Scientist: How does an antibody grip a helix that mixes greasy and aromatic side chains with glutamates, next to a loop carrying both charges? That is the problem on this Mov34/MPN/PAD-1 family protein from Gammaproteobacteria.

The target is: IGKHILLTMNRIWISEELVDTIITEIVSYAPLETGGAFFGYQAENNDIVITHLISSGPKAKHKKFSFEPDQEYQLSQMEIIYYENEGRLSYLGDWHSHPVSSP

The starting Fv is: VH: EVQLVESGGGLVQPGGSLRLSCAASEFTVSSYAMSWVRQAPGKGLEWVSVILTSGNTYYADSVKGRFTISRDSSKNTLYLQMNSLRAEDTAVYYCARIEFPPRFAYWGQGTLVTVSS VL: DIQMTQPPSPLFASVGDRVTITCRASQSISNKLAWYQQKPGKAPKLLIYKASTLQSGVPSRFSGSGSETEFTLTISSLQPDDFATYYCQQYRGLPTTFGQGTKVEIK

Here is the predicted structure of the unmutated complex.
Amino acid sequence: IGKHILLTMNRIWISEELVDTIITEIVSYAPLETGGAFFGYQAENNDIVITHLISSGPKAKHKKFSFEPDQEYQLSQMEIIYYENEGRLSYLGDWHSHPVSSP
Amino acid sequence: EVQLVESGGGLVQPGGSLRLSCAASEFTVSSYAMSWVRQAPGKGLEWVSVILTSGNTYYADSVKGRFTISRDSSKNTLYLQMNSLRAEDTAVYYCARIEFPPRFAYWGQGTLVTVSS
Amino acid sequence: DIQMTQPPSPLFASVGDRVTITCRASQSISNKLAWYQQKPGKAPKLLIYKASTLQSGVPSRFSGSGSETEFTLTISSLQPDDFATYYCQQYRGLPTTFGQGTKVEIK
Repeated sequence: IGKHILLTMNRIWISEELVDTIITEIVSYAPLETGGAFFGYQAENNDIVITHLISSGPKAKHKKFSFEPDQEYQLSQMEIIYYENEGRLSYLGDWHSHPVSSP
Repeated sequence: EVQLVESGGGLVQPGGSLRLSCAASEFTVSSYAMSWVRQAPGKGLEWVSVILTSGNTYYADSVKGRFTISRDSSKNTLYLQMNSLRAEDTAVYYCARIEFPPRFAYWGQGTLVTVSS
Repeated sequence: DIQMTQPPSPLFASVGDRVTITCRASQSISNKLAWYQQKPGKAPKLLIYKASTLQSGVPSRFSGSGSETEFTLTISSLQPDDFATYYCQQYRGLPTTFGQGTKVEIK
């Protein structure tokens, strides 16, 4: 036994409430695409903890096969969350839906 | 090119007031978080205040209650209203545009405020 | 408040030298650290953010490293244009704070 490859697994933690929010958003916009951003932190063990969702925003463009977020709205929300949490939280990534799989 | 031009500095007595202006060009002032940073003569940099794209404002403890940051989108201008000025407020005042997360990517040339009898 | 400490000024160097400037945070700031260059009578210029990411337009001889509490700005081969004062800044939270500055002067 000469070699071992250790793959570091990052777990992602998200509350059931936030998951329900995402599901509700997807259902409300189907068959149009929607999306949002994840905000939170990386724990010392490299786990990712999602603490906030940032919605698509009021000027987002929702189409059957594309999605364009309201970038100004999202930036404003990211700033508020960052400053109100003393910089402990940051942008983690995006999500978006693909509710139509076929014509 | 992005430009920031401060004005309104000068000599003022302790207890006095002064309003600084920062005219922005090549971007809309309300589309970015904007900040004031000062530098006392021969000293380092000290953050003073920020206004976020939302309009929320935050201040250094040394200026809370005396300074007010604001902006006017019609004039594309950032302001710092300074009241109850003290000798320790003497500094070059810079306005800066924040790139998120908050670092100061663009700076004006600065305007000098001297608080002295 | 998070205090940022830089070494005593000035730091004497010659053109062509490898110059290393350190910055220490009083508590962990992750990688929320920026470096600025300032010349007399001029505004600061952003060089590096996220501890090691080079700002657009900054020469590749500048580099940054470190995390948590210990950070380093390196100039691989000092040029005449690099004689200036260098500040580190933490932006983990408010108030954002700067080191006292390290002035690089000609030997």

Colleague: Every structure and outcome here is predicted; none is measured. H: and L: mark the binder's heavy and light chains, each numbered sequentially, and target residues have no prefix. Each round modifies the template, the best design so far.

Scientist: In CDR-H3, H:Ile98 grazes the target's Tyr83. Characterise the binding outcome of H:p.Ile98Thr.

Colleague: Greatly improved predicted binding, making this the template. Threonine also just grazes Tyr83, but H:Phe100 gains Phe39, and H:Pro101 and L:Leu94 gain Tyr82, while H:Pro102 loses Tyr83. The smaller residue may let the loop resettle.

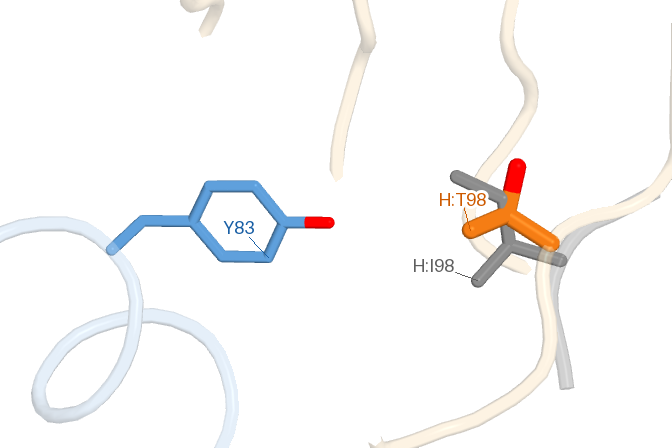
H:p.Ile98Thr beside Tyr83, with the old side chain gray, the new orange and the target blue. Here and below, any dashes link polar atoms that lie close in one sampled model; the description keeps to bonds found in a majority of the models.

Scientist: H:Ser54 rests on Ile80, and L:Arg92 hydrogen-bonds to the Gly87 backbone. Is H:p.Ser54Tyr/L:p.Arg92Tyr tolerated without loss of affinity?

Colleague: No, predicted affinity drops. H:Tyr54 adds Ser76 and nearby residues gain contacts, but the Gly87 bond goes, as does packing of H:Thr53 against Glu79 and H:Phe100 against Phe39. The added bulk may shift the binder.

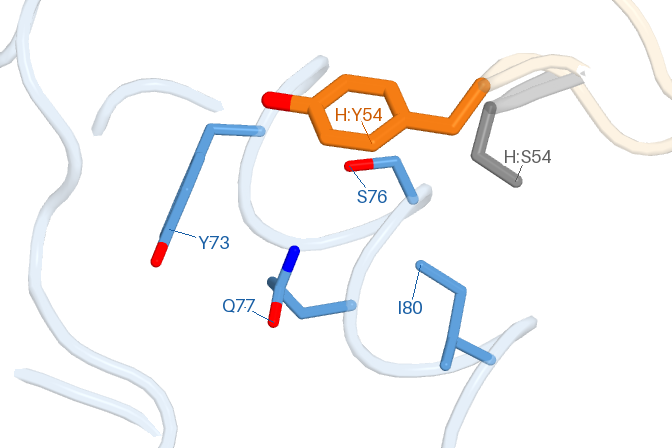
H:p.Ser54Tyr with Tyr73, Ser76, Gln77 and Ile80.

Scientist: In CDR-L3, the L:Tyr91 backbone hydrogen-bonds to Tyr82. Does L:p.Tyr91Asn bind more tightly than the template?

Colleague: No; modelled binding is weaker. The bond survives, so the contacts don't explain it. Perhaps the ring supports the loop.

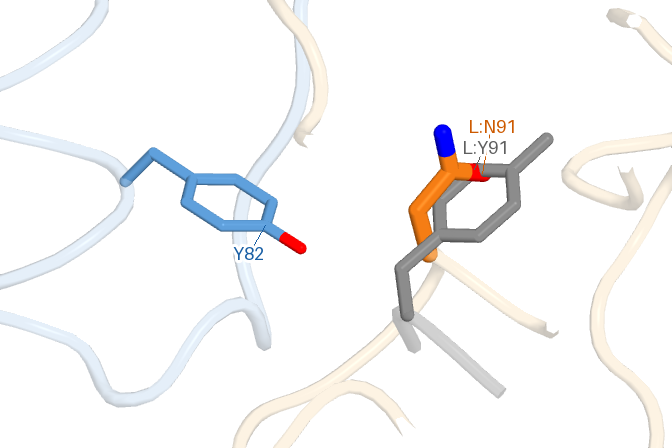
L:p.Tyr91Asn beside Tyr82.

Scientist: H:Pro101 lies against Tyr82, and L:Gly93 brushes Glu86 and Gly87. Characterise H:p.Pro101Ser/L:p.Gly93Ala.

Colleague: Severely impaired predicted binding, with no reliable structure to inspect. Losing either proline's rigidity or glycine's freedom could reshape a loop.

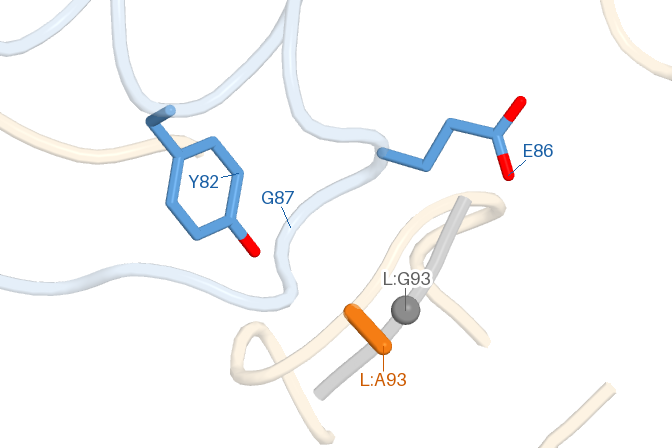
L:p.Gly93Ala with Tyr82, Glu86 and Gly87.

Scientist: H:Leu52, in CDR-H2, sits against Glu79 and Tyr83, and L:Arg92 bonds to Gly87. Is H:p.Leu52Gln/L:p.Arg92Lys tolerated?

Colleague: No, computed affinity falls sharply. Glutamine keeps leucine's neighbours, while lysine loses the hydrogen bond. Burying a polar amide may be costly, but either change could be responsible.

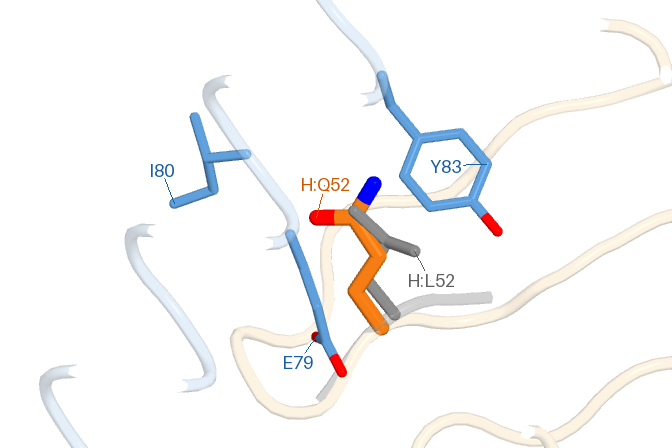
H:p.Leu52Gln with Glu79, Ile80 and Tyr83.

Scientist: Neither L:Ser30 nor L:Thr96 touches the target consistently. Does L:p.Ser30Ile/L:p.Thr96Leu bind more tightly?

Colleague: Yes, it is predicted to, and it becomes the template. L:Ile30 skims Gln42 and L:Leu96 skims Tyr82, although H:Pro101 and L:Leu94 lose their packing against Tyr82. Extra nonpolar surface at either position may help.

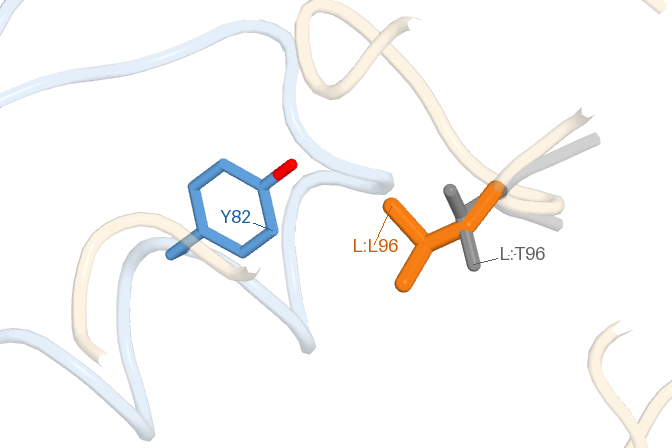
L:p.Thr96Leu beside Tyr82.

Scientist: H:Leu52 still meets Glu79 and Tyr83. Characterise H:p.Leu52Phe.

Colleague: Greatly impaired binding is expected, and no trustworthy pose emerges. Phenylalanine is hydrophobic too, so its size or shape probably fits poorly against the helix.

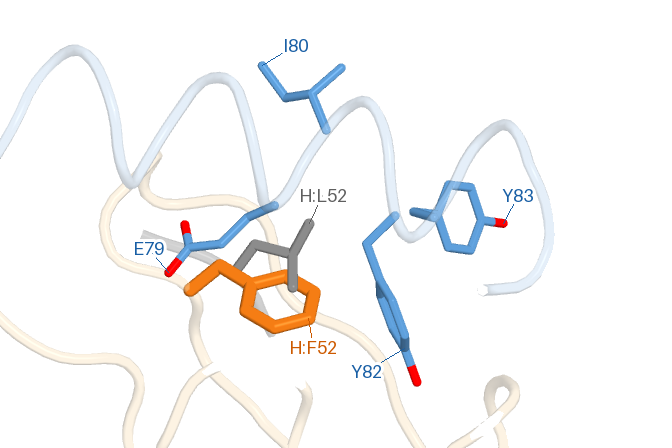
H:p.Leu52Phe with Glu79, Ile80, Tyr82 and Tyr83.

Scientist: Take that same leucine together with H:Thr98, which grazes Tyr83. Is H:p.Leu52Asn/H:p.Thr98Ile tolerated?

Colleague: No, much predicted affinity is lost, and the binder's placement is uncertain. This undoes the helpful threonine and makes H:52 shorter and polar, so both changes plausibly hurt.

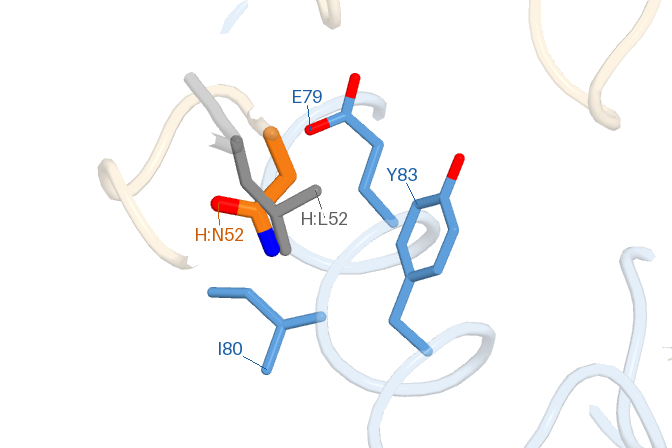
H:p.Leu52Asn with Glu79, Ile80 and Tyr83.

Scientist: L:Gly93 lightly contacts Tyr82, Glu86 and Gly87. Does L:p.Gly93Glu bind more tightly?

Colleague: No, modelled binding is essentially unchanged, so the template stays. Glutamate lies against Arg88 and forms a salt bridge, which may only repay the cost of stripping water from the charges.

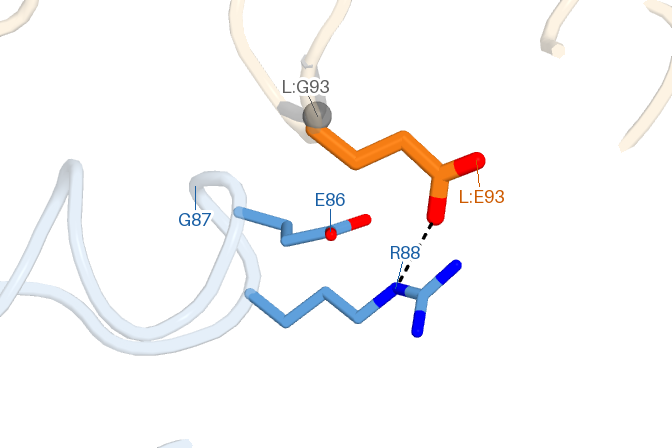
L:p.Gly93Glu with Glu86, Gly87 and Arg88.

Scientist: H:Ser31 brushes Leu75, and H:Tyr58 leans on Tyr83. Characterise H:p.Ser31Asn/H:p.Tyr58Lys.

Colleague: About the same predicted binding, and neither change is kept. H:Asn31 has no lasting contact. H:Lys58 still meets Tyr83, hydrogen-bonds to its backbone and forms a salt bridge with Glu86, perhaps compensating for the lost ring.

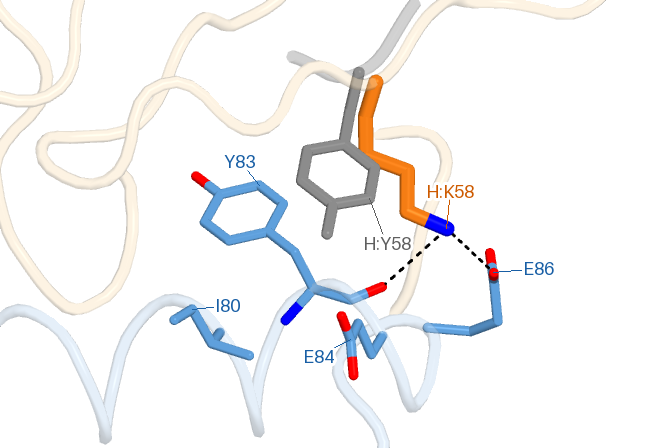
H:p.Tyr58Lys with Ile80, Tyr83, Glu84 and Glu86.

Scientist: H:Pro102 now nestles against Tyr82 and Tyr83. L:Leu94 contacts Tyr83 and Glu86, with a backbone-to-backbone hydrogen bond to the latter. Is H:p.Pro102Phe/L:p.Leu94Ile tolerated?

Colleague: No, computed affinity falls steeply, without a dependable pose. A large ring, or branching nearer the backbone, might crowd the two tyrosines.

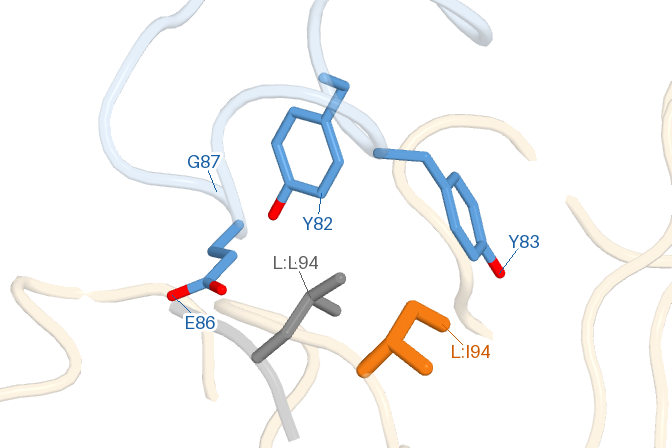
L:p.Leu94Ile with Tyr82, Tyr83, Glu86 and Gly87.

Scientist: H:Ser31 skims Leu75, while H:Phe100 sits among Phe39, Leu75, Met78, Glu79 and Tyr82. Does H:p.Ser31Thr/H:p.Phe100Lys bind more tightly?

Colleague: No; predicted binding is far weaker, and the complex cannot be placed with confidence. A charge in that largely hydrophobic pocket is the likelier cause, though it isn't tested alone.

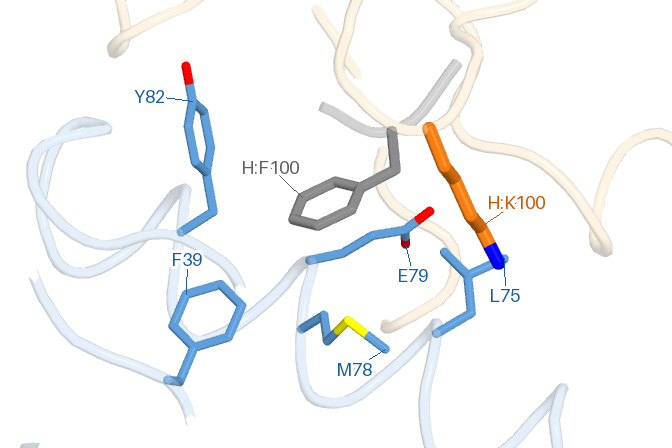
H:p.Phe100Lys laid onto the earlier design's pose, with Phe39, Leu75, Met78, Glu79 and Tyr82.

Scientist: H:Ser54 rests on Ile80, and L:Arg92 now only brushes Tyr82, Gly87 and Arg88. Characterise H:p.Ser54Ala/L:p.Arg92Gly.

Colleague: Improved predicted binding, giving a new template. H:Ala54 grazes Ser76, Glu79 and Ile80, and L:Gly92 keeps arginine's faint contacts. Meanwhile H:Leu52 gains Ile80, and H:Tyr58 meets and hydrogen-bonds to Glu84. Smaller side chains may allow closer seating, and removing a positive charge near Arg88 may help.

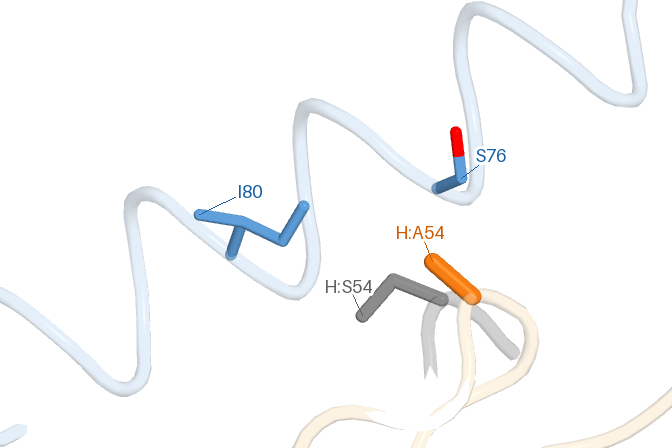
H:p.Ser54Ala with Ser76 and Ile80.

Scientist: H:Val29 has no persistent contact, and H:Ala54 has those light ones along the helix. Is H:p.Val29Ile/H:p.Ala54Ser tolerated?

Colleague: Yes, with predicted affinity about unchanged; the template stays. H:Ile29 remains off the target, and serine regains Ile80. This hints that L:Gly92 drives the previous gain, although the accompanying change clouds the comparison.

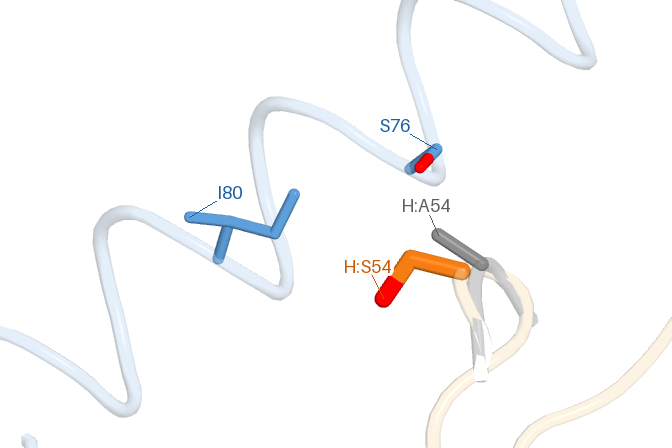
H:p.Ala54Ser with Ser76 and Ile80.

Scientist: L:Gly93 still skims Tyr82, Glu86 and Gly87. Does L:p.Gly93Ala alone bind more tightly?

Colleague: No, computed binding is essentially unchanged, and glycine stays. Alanine reaches Arg88, while L:Ile30 loses packing against Gln42, possibly an even trade. That casts suspicion on H:p.Pro101Ser in the earlier pairing, though the template differs.

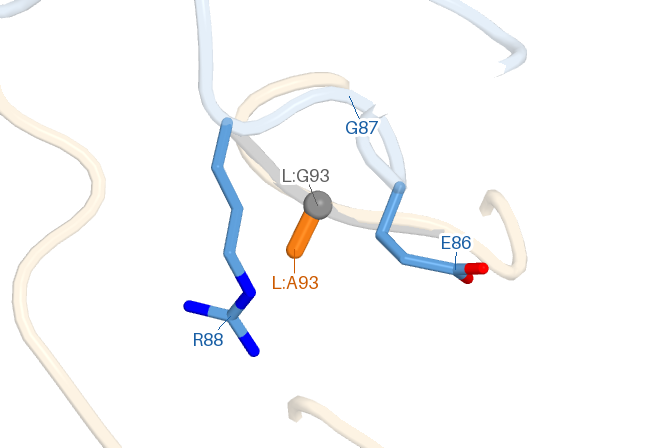
L:p.Gly93Ala with Glu86, Gly87 and Arg88.

Scientist: L:Lys32 just reaches Ser90, and the L:Tyr91 backbone bonds to Tyr82. Characterise L:p.Lys32Asn/L:p.Tyr91Ile.

Colleague: Greatly impaired predicted binding. Yet the backbone bond persists, and L:Asn32 adds hydrogen bonds to Tyr82 and the Gly87 backbone, so contacts don't account for the loss. Both rounds replacing L:Tyr91 fare worse, consistent with a structural role for its ring.

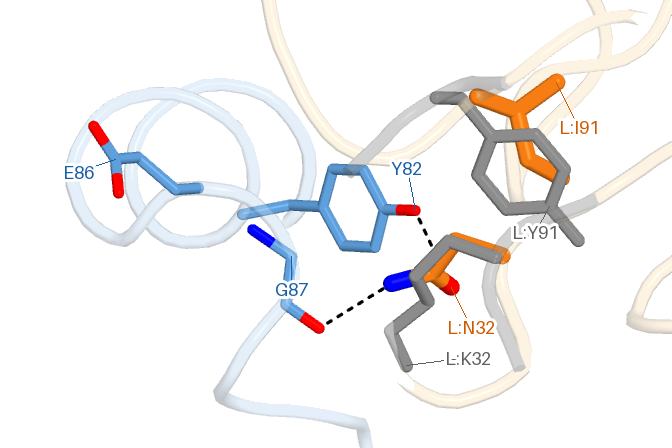
L:p.Lys32Asn/L:p.Tyr91Ile with Tyr82, Glu86 and Gly87, the old binder laid onto the new pose.

Scientist: Which design comes out best?

Colleague: The one carrying H:p.Ser54Ala/H:p.Ile98Thr/L:p.Ser30Ile/L:p.Arg92Gly/L:p.Thr96Leu. Its predicted binding is far better than the start's, and its interface is confidently modelled.

Its sequence is: VH: EVQLVESGGGLVQPGGSLRLSCAASEFTVSSYAMSWVRQAPGKGLEWVSVILTAGNTYYADSVKGRFTISRDSSKNTLYLQMNSLRAEDTAVYYCARTEFPPRFAYWGQGTLVTVSS VL: DIQMTQPPSPLFASVGDRVTITCRASQSIINKLAWYQQKPGKAPKLLIYKASTLQSGVPSRFSGSGSETEFTLTISSLQPDDFATYYCQQYGGLPLTFGQGTKVEIK

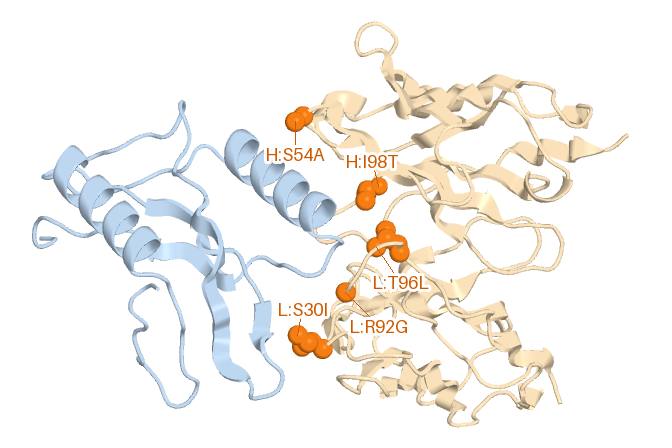
The whole final complex, target pale blue and binder pale orange, with side chains that differ from the start as orange spheres.

Scientist: So what does this target want from a binder?

Colleague: The predictions favor hydrophobic cover for the helix: phenylalanine at H:100 in the pocket by Phe39 and Met78, leucine at H:52 across Glu79, Ile80 and Tyr83, H:Pro102 against Tyr82, and H:Val50, H:Tyr58 and L:Leu94 around Tyr83. Hydrogen bonds complete it, from H:Thr53 to Glu79, H:Tyr58 to Glu84, and the L:Tyr91 and L:Leu94 backbones to Tyr82 and Glu86 respectively.

They also favor threonine over isoleucine at H:98 and, as pairs, nonpolar residues at L:30 and L:96 and small ones at H:54 and L:92. Added salt bridges bring no clear predicted gain. They argue against phenylalanine at H:52 and against replacing L:Tyr91. On the weaker evidence of paired changes, avoid polar residues at H:52, a charge at H:100, and losing either CDR-H3 proline.